Biochemist: The target is a YacL family protein from Pasteurella skyensis: MEYQFTRTALGMIAKCSMEHEAFAYWINNELEGTSDLTLILNKVAECKKVYPSPFEWSLKGKEYSLYIENDEVTVKANNLAATNIEKEQLEEGFDFYTQESFAICGIDDFEQFLLAYQSF

The starting minibinder is: SKRRVSRLQLRVIRRLRRAVGPEYIEEFVDEIAESGVTRRNVSGLRALYRRFAERKGYPEENIERFDAAVDEIERELNQ

Computed backbone of the complex, before any changes:
């Protein structure tokens, strides 16, 4: 999983490679402050500690939800039905990110992403 | 090529175009796309647009309409 952090006129923004773009949208829109980050890092540590025993945990956001299941982490957009509406509302001169609705990565990659975000 | 935007960014752009009209926002749209507008930072658009509109000499009414639209968007995104 590849990612980059930059500072813009509106603040810090994460960007991820095409197949992992939903992780960037999740962290940019849903992660609010140090307490959220600490909670999630603690859940990652708990999951890794019990592996290969089953572990399931999720965090529902306003636009994106995070799921930790065993050694895999998934981001899903909360409104998958919006895809049809957005096709009708496409504007000339713009493209959508093709994987905005879903991404999956391994738990070690996810942990590295969070630690990089924390230290940026 | 085309600017890549998220669904949220496109919703923001459309709402702001309706509020001030395309004549007063099209050169600013690239800043919205490049700045990475999110649910958390949308309020920052007020200061950016004010500086842009002042450089262009746009009426204060356009700034007021823009600000009102940002207020509505912020409320909807964070309800």
């Amino acid at each position: 999983m590849e990612y980059q952090f930059t500072r813009t006129a509106l603040g810090m923004i994460a960007k991820c490679s095409m197949e992992h773009e939903a992780f960037a949208y999740w962290i940019n829109n849903e992660l609010e402050g140090t307490s959220d980050l600490t909670l999630i890092l603690n859940k990652v540590a708990e999951c890794k500690k019990v592996y290969p025993s089953p572990f399931e945990w999720s965090l529902k956001g306003k636009e994106y939800s995070l799921y930790i299941e065993n050694d895999e982490v998934t981001v899903k957009a909360n409104n998958l039905a919006a895809t049809n509406i957005e096709k009708e509302q496409l504007e000339e001169g713009f493209d959508f990110y093709t994987q905005e609705s879903f991404a999956i990565c391994g738990i070690d990659d996810f942990e590295q992403f969070l630690l990089a975000y924390q230290s940026f | 090529s085309k600017r890549r935007v998220s669904r949220l960014q496109l919703r923001v752009i459309r709402r702001l175009r309706r509020a001030v009209g395309p004549e007063y926002i099209e050169e600013f749209v690239d800043e919205i796309a490049e700045s990475g507008v999110t649910r958390r930072n949308v309020s920052g658009l007020r200061a950016l647009y004010r500086r842009f509109a002042e450089r262009k000499g746009y009426p204060e009414e356009n700034i007021e309409r823009f600000d009102a639209a940002v207020d509505e968007i912020e409320r909807e995104l964070n309800q």

All structures and effects discussed here are computed predictions, not experimental measurements.

What does R4Y do? Binder R4, in the strand, rests against target Y97.

Structural biologist: Predicted binding is essentially unchanged, so the starting design remains the running best. The tyrosine touches target D95 and Y97, but binder K2 and V37 lose contacts, which may cancel any gain.

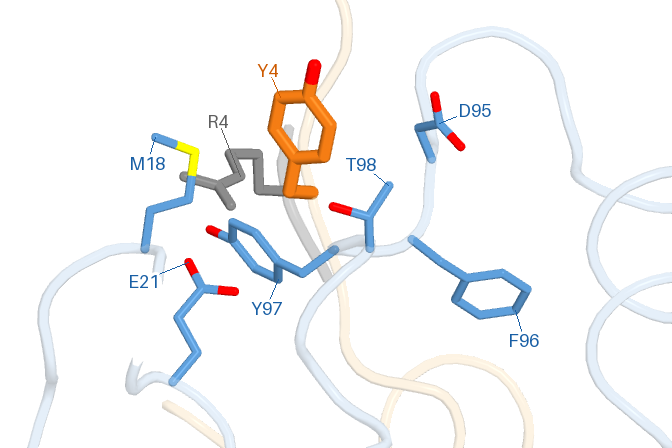
R4Y near target D95, F96 and Y97, with the old side chain gray, the new one orange and target residues blue. Each close-up shows one of several predicted models, with close polar atoms joined by dashes; the description keeps to bonds found in a majority of the models.

Biochemist: What about L10V+T38E? Binder L10, in the first helix, meets target F94 and F96, and loop residue T38 meets target N28 and N29.

Structural biologist: It scores far below the running best, with no reliable binding arrangement. Valine may be too short for the aromatic rings, or glutamate may be repelled by the acidic surface nearby.

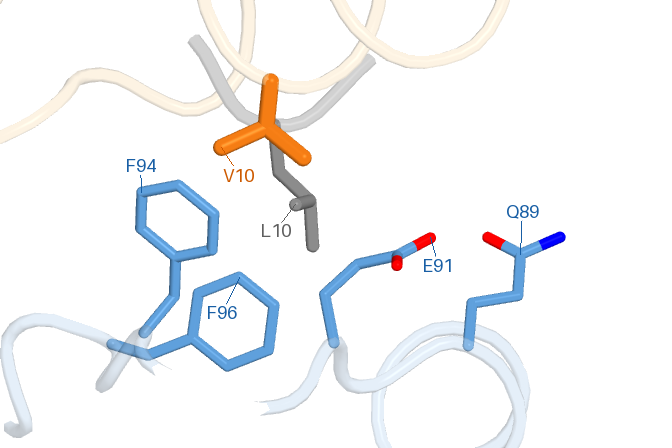
L10V laid onto the earlier design's pose, near target F94 and F96.

Biochemist: And R3Y+R39H? Binder R3 pairs its backbone with target G93 and D95 and touches F94. Binder R39, in a loop, hydrogen-bonds to target N29, touches K62 and forms salt bridges with E30 and E32.

Structural biologist: The predicted effect is negative. Y3 preserves the old contacts, while H39 hydrogen-bonds to target N29 and E32 without forming salt bridges. Losing that charge pairing is a plausible cause.

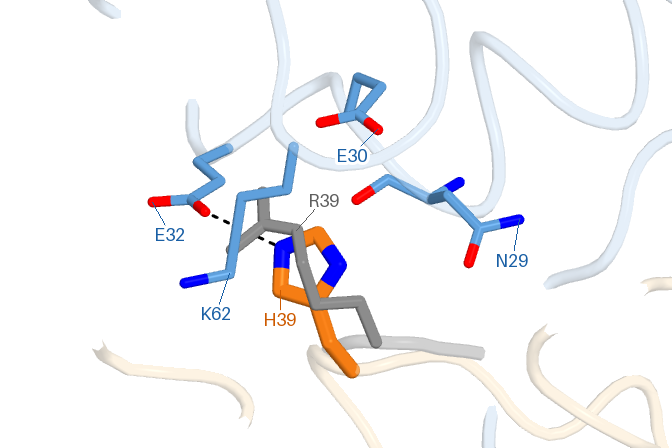
R39H near target N29, E30, E32 and K62.

Biochemist: How does V5A+R39K fare? Binder V5 touches target F94 and pairs its backbone with D95, and R39 has those salt bridges.

Structural biologist: Predicted binding is reduced, and the binder's placement is uncertain. Lysine keeps the charge but offers fewer hydrogen bonds, and alanine offers less nonpolar surface. Either could matter.

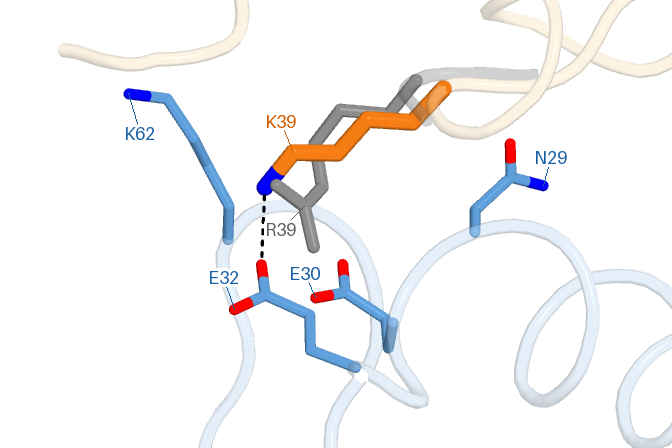
R39K near target N29, E30, E32 and K62.

Biochemist: What if R39H alone replaces that arginine beside target E30 and E32?

Structural biologist: This candidate scores below the running best. Histidine still reaches target N29 and K62, but the salt bridges vanish, as does one between binder R11 and target E63. A shorter, mostly neutral side chain seems a poor match for this acidic patch.

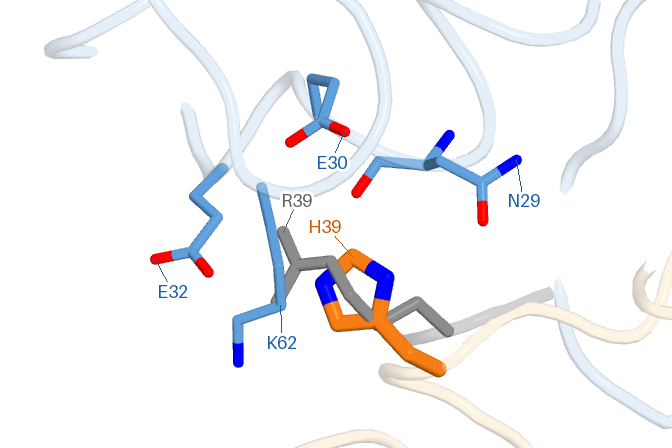
R39H near target N29, E30, E32 and K62.

Biochemist: Take R7D+T38I. Binder R7, in the first helix, forms a salt bridge with target E86, hydrogen-bonds to E100 and S101 and touches F96. Binder T38 lies against target N28 and N29.

Structural biologist: The predicted effect is strongly negative, and no dependable pose emerges. Aspartate among glutamates probably brings repulsion, though the loss of threonine's hydroxyl could also contribute.

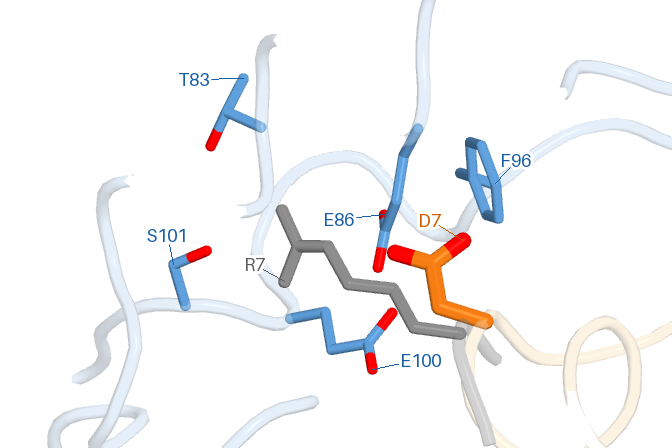
R7D laid onto the earlier design's pose, near target E86, F96, E100 and S101.

Biochemist: What happens with S6T+S35A, both in loops? Binder S6 touches target Y25, while S35 touches target L10 and hydrogen-bonds through its backbone to T8.

Structural biologist: Predicted binding is improved, making this the running best. T6 reaches target Y25, Y97 and E100, A35 keeps the serine's contacts, and binder V5 gains a backbone hydrogen bond with target Y97. Threonine's methyl may help seat the strand, although neither replacement is isolated.

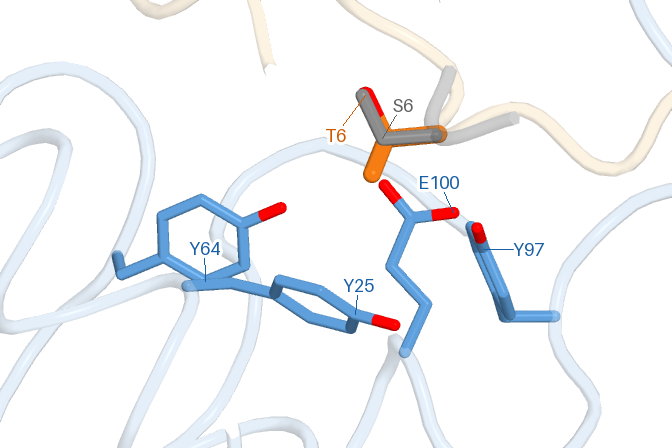
S6T near target Y25, Y97 and E100.

Biochemist: From there, what about K2R+R39Y? Binder K2 lies along target G93, F94 and D95, and R39 still pairs with target E30 and E32.

Structural biologist: It scores far below the running best. R2 gains a salt bridge with target D95, but Y39 trades its salt bridges for a hydrogen bond to target E30, and binder V5 loses its bond to target Y97. Removing the arginine at 39 is again a likely contributor.

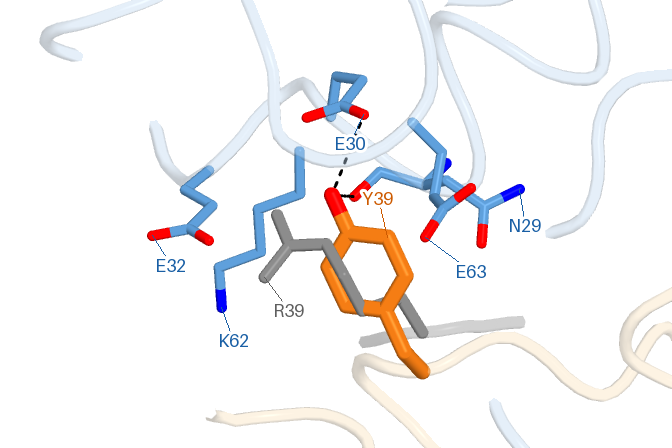
R39Y near target N29, E30, E32, K62 and E63.

Biochemist: And R14K+G36I? Binder R14, in the first helix, touches target Q89, while loop residue G36 only grazes target I13.

Structural biologist: Predicted binding is greatly reduced, and the complex cannot be modelled reliably. A branched isoleucine might strain the loop, but the lysine's share is unknown.

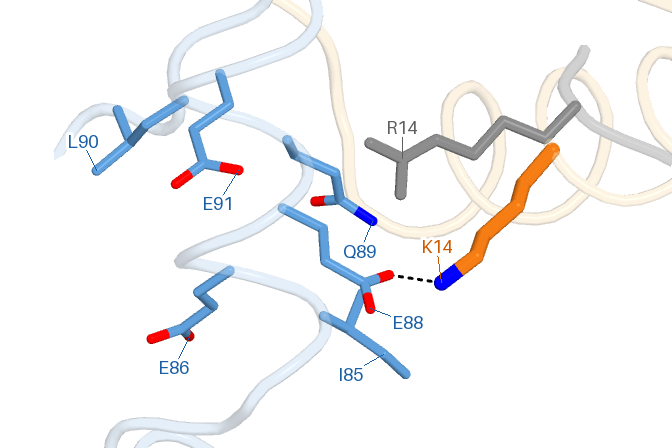
R14K near target E88, Q89 and E91.

Biochemist: How about R14M+A35S? Binder R14 meets target Q89, and A35 meets target T8 and L10.

Structural biologist: The two designs score about level, so the running best stays. Both new residues keep those contacts, suggesting that position 14 can do without a charge. Restoring serine at no evident cost also hints that T6 drove the earlier gain, though R14M clouds the comparison.

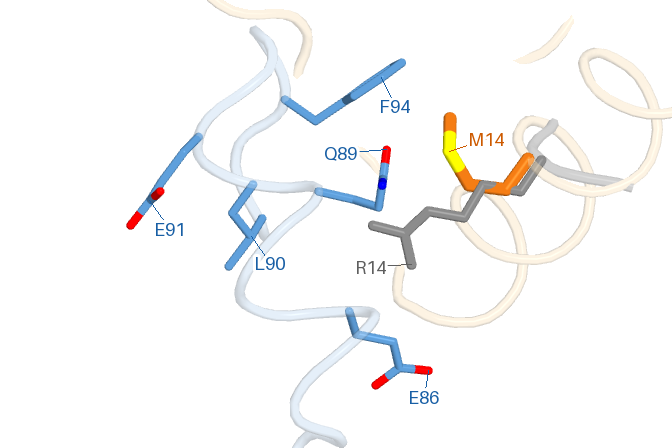
R14M near target Q89, L90 and E91.

Biochemist: What does G36E do, where the binder's glycine brushes target I13?

Structural biologist: Predicted binding is about unchanged, and the replacement is not kept. Glutamate lies against target I13 and forms a salt bridge with K15, but binder R4 and T38 lose contacts, perhaps offsetting that.

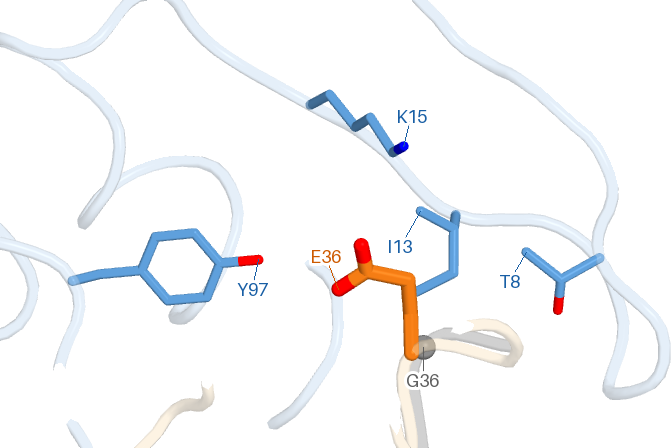
G36E near target T8, I13 and K15.

Biochemist: Consider N41R. Binder N41, in the third helix, touches target L10.

Structural biologist: The predicted effect is large and negative. Arginine hydrogen-bonds to the backbone of target L10 and M12 and touches G11, yet binder V5 loses its bond to target Y97. The longer side chain may shift the binder; its own contacts don't explain the drop.

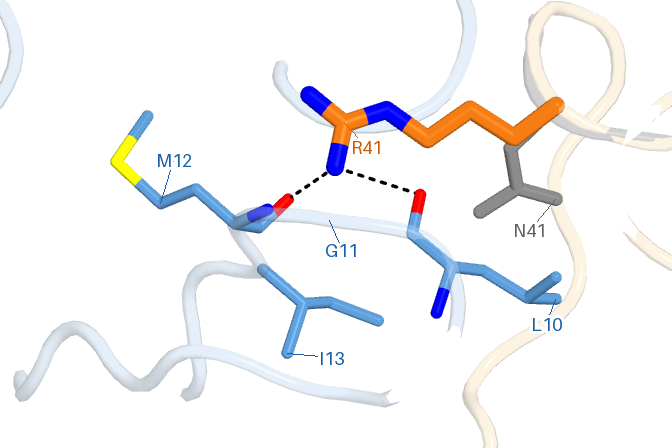
N41R near target L10, G11 and M12.

Biochemist: What about R39K alone, replacing the arginine that engages target N29, E30, E32 and K62?

Structural biologist: That scores far below the running best. Lysine keeps a backbone hydrogen bond to target N29 and the E32 salt bridge, but loses the other contacts. Charge alone appears insufficient, and arginine's broad guanidinium group probably reaches more partners.

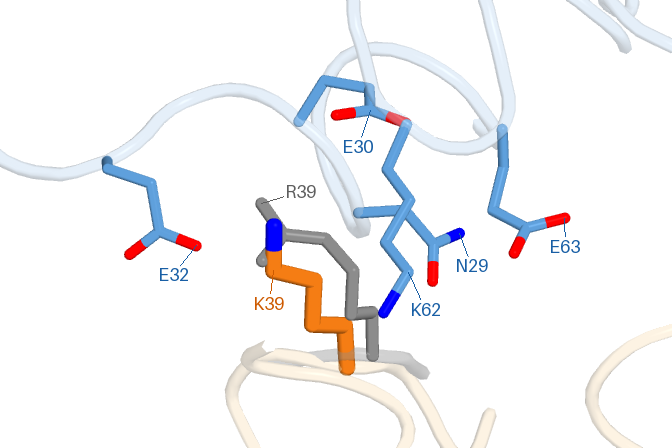
R39K near target N29, E30, E32 and K62.

Biochemist: And R3K+R17S? Binder R3 pairs with target G93 and D95 and touches F94, which R17, in the first helix, only skims.

Structural biologist: Predicted binding stays much the same, as does the running best. K3 retains the contacts, and S17 has no consistent partner. Position 3 seems to work largely through its backbone.

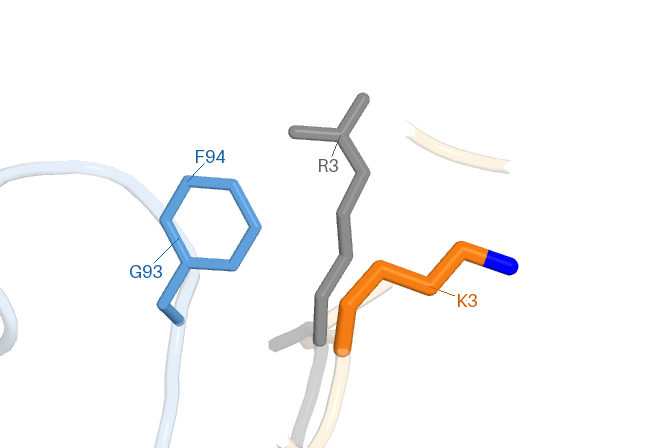
R3K near target G93 and F94.

Biochemist: What comes of V5W+L77K? Binder V5 touches target F94 and pairs with D95 and Y97. Binder L77, in the last helix, makes only glancing contact with target K62 and E63.

Structural biologist: Predicted binding is reduced. W5 touches target F94 but loses its backbone pairing, binder R3 loses its bond to target G93, and K77 remains peripheral. Tryptophan's bulk may pry the strands apart, though the lysine cannot be excluded.

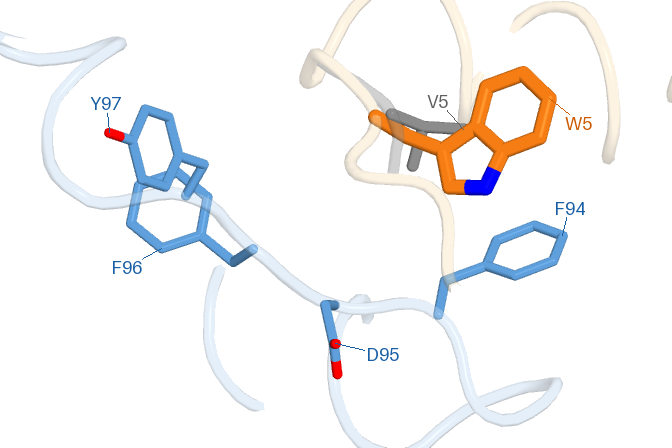
V5W near target F94, D95 and Y97.

Biochemist: How does R40F fare? Binder R40, in the loop, touches target N29, L31 and E32 and hydrogen-bonds to the L31 backbone.

Structural biologist: It scores above the running best and takes its place. The ring lies along target N29, E30, L31 and E32. A flat, nonpolar face probably fits this stretch well enough to outweigh losing that hydrogen bond and binder R39's salt bridge with target E32.

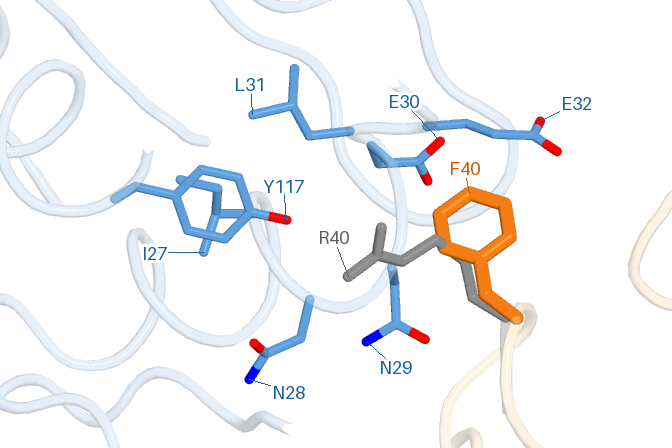
R40F near target N29, E30, L31 and E32.

Biochemist: And L8A? Binder L8, in the first helix, leans on target E63.

Structural biologist: The predicted effect is negative. Alanine scarcely reaches target E63, and binder V5 and T6 lose contacts with target Y97. Leucine's bulk may brace the helix and the neighboring strand.

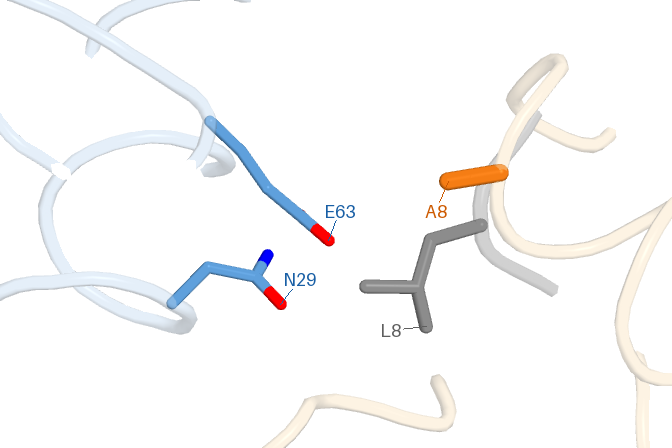
L8A near target N29 and E63.

Biochemist: What does R4Y do in this background? Binder R4 now touches target Y97 and hydrogen-bonds to the F96 backbone.

Structural biologist: Here it scores far below the running best. Tyrosine touches target D95 and makes a backbone hydrogen bond to Y97, but the F96 bond disappears, and binder K2 and V37 again lose contacts. That bond, absent from the starting design, may partly explain why a once neutral replacement is now costly.

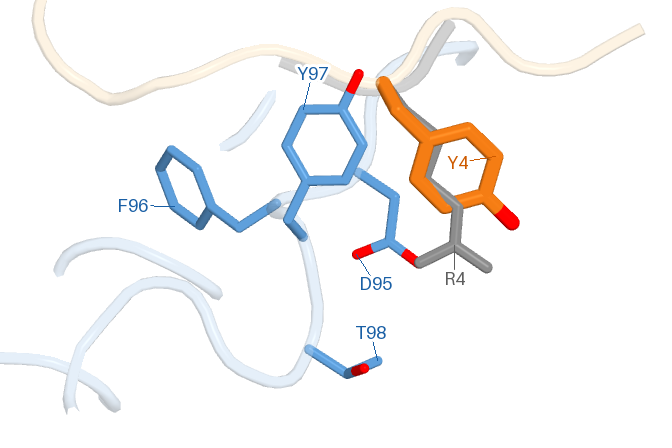
R4Y near target D95, F96 and Y97.

Biochemist: What about V5A+G36E? Binder V5 touches target F94 and F96 and pairs with D95 and Y97, while G36 grazes target I13.

Structural biologist: The predicted effect is positive, and this becomes the running best. A5 keeps the backbone pairing and touches target F94. E36 lies against target I13 and Y25 and hydrogen-bonds to N28, and binder R17 gains a bond to the target E92 backbone. A small strand residue and a better anchored loop may work together, but G36E alone was neutral earlier and V5A is never isolated.

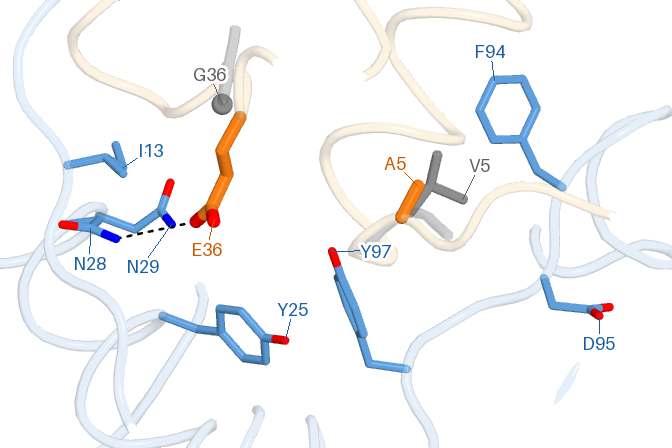
V5A+G36E near target I13, Y25, N28, F94, D95 and Y97.

Biochemist: Which design is best overall?

Structural biologist: That one, carrying V5A+S6T+S35A+G36E+R40F. It scores far above the start, and its interface is confidently predicted. Its sequence is: SKRRATRLQLRVIRRLRRAVGPEYIEEFVDEIAEAEVTRFNVSGLRALYRRFAERKGYPEENIERFDAAVDEIERELNQ

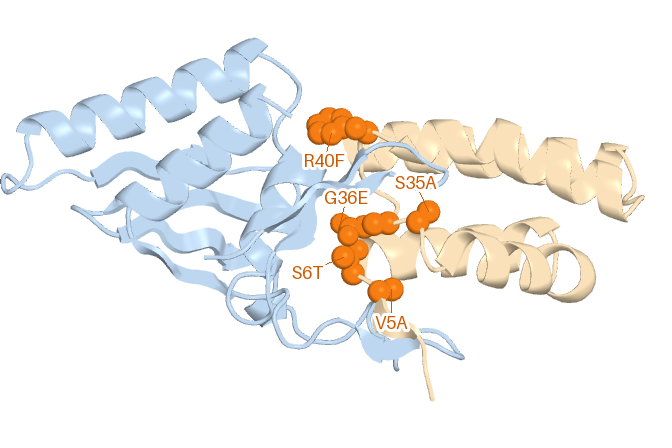
The final complex, with the target pale blue, the binder pale orange and the side chains that differ from the start as orange spheres.

Biochemist: So what does this target want from a binder?

Structural biologist: The predictions favor a strand whose positions 3 and 5 pair their backbones with target G93, D95 and Y97, with a small side chain at 5, arginine at 4 and probably threonine at 6. Nonpolar binder residues L10, I13 and V29 cover target F94, while L45 and L48 meet target L10. In the first helix, R7, R11 and R17 face target glutamates, and leucine is preferred to alanine at 8.

In the binder's loop, the predictions favor phenylalanine at 40 along target N29 to E32, and glutamate at 36 when combined with A5. Arginine at 39 outscores every alternative tried, although its salt bridges are absent from the final model, so its reach and hydrogen bonds to target N29 may matter as much as its charge.

They argue against replacing R39 or putting arginine at 41 and, less certainly because those replacements come in pairs, against tryptophan at 5, aspartate at 7, valine at 10 or isoleucine at 36. Extra local contacts seem to help little when the strand pairing suffers.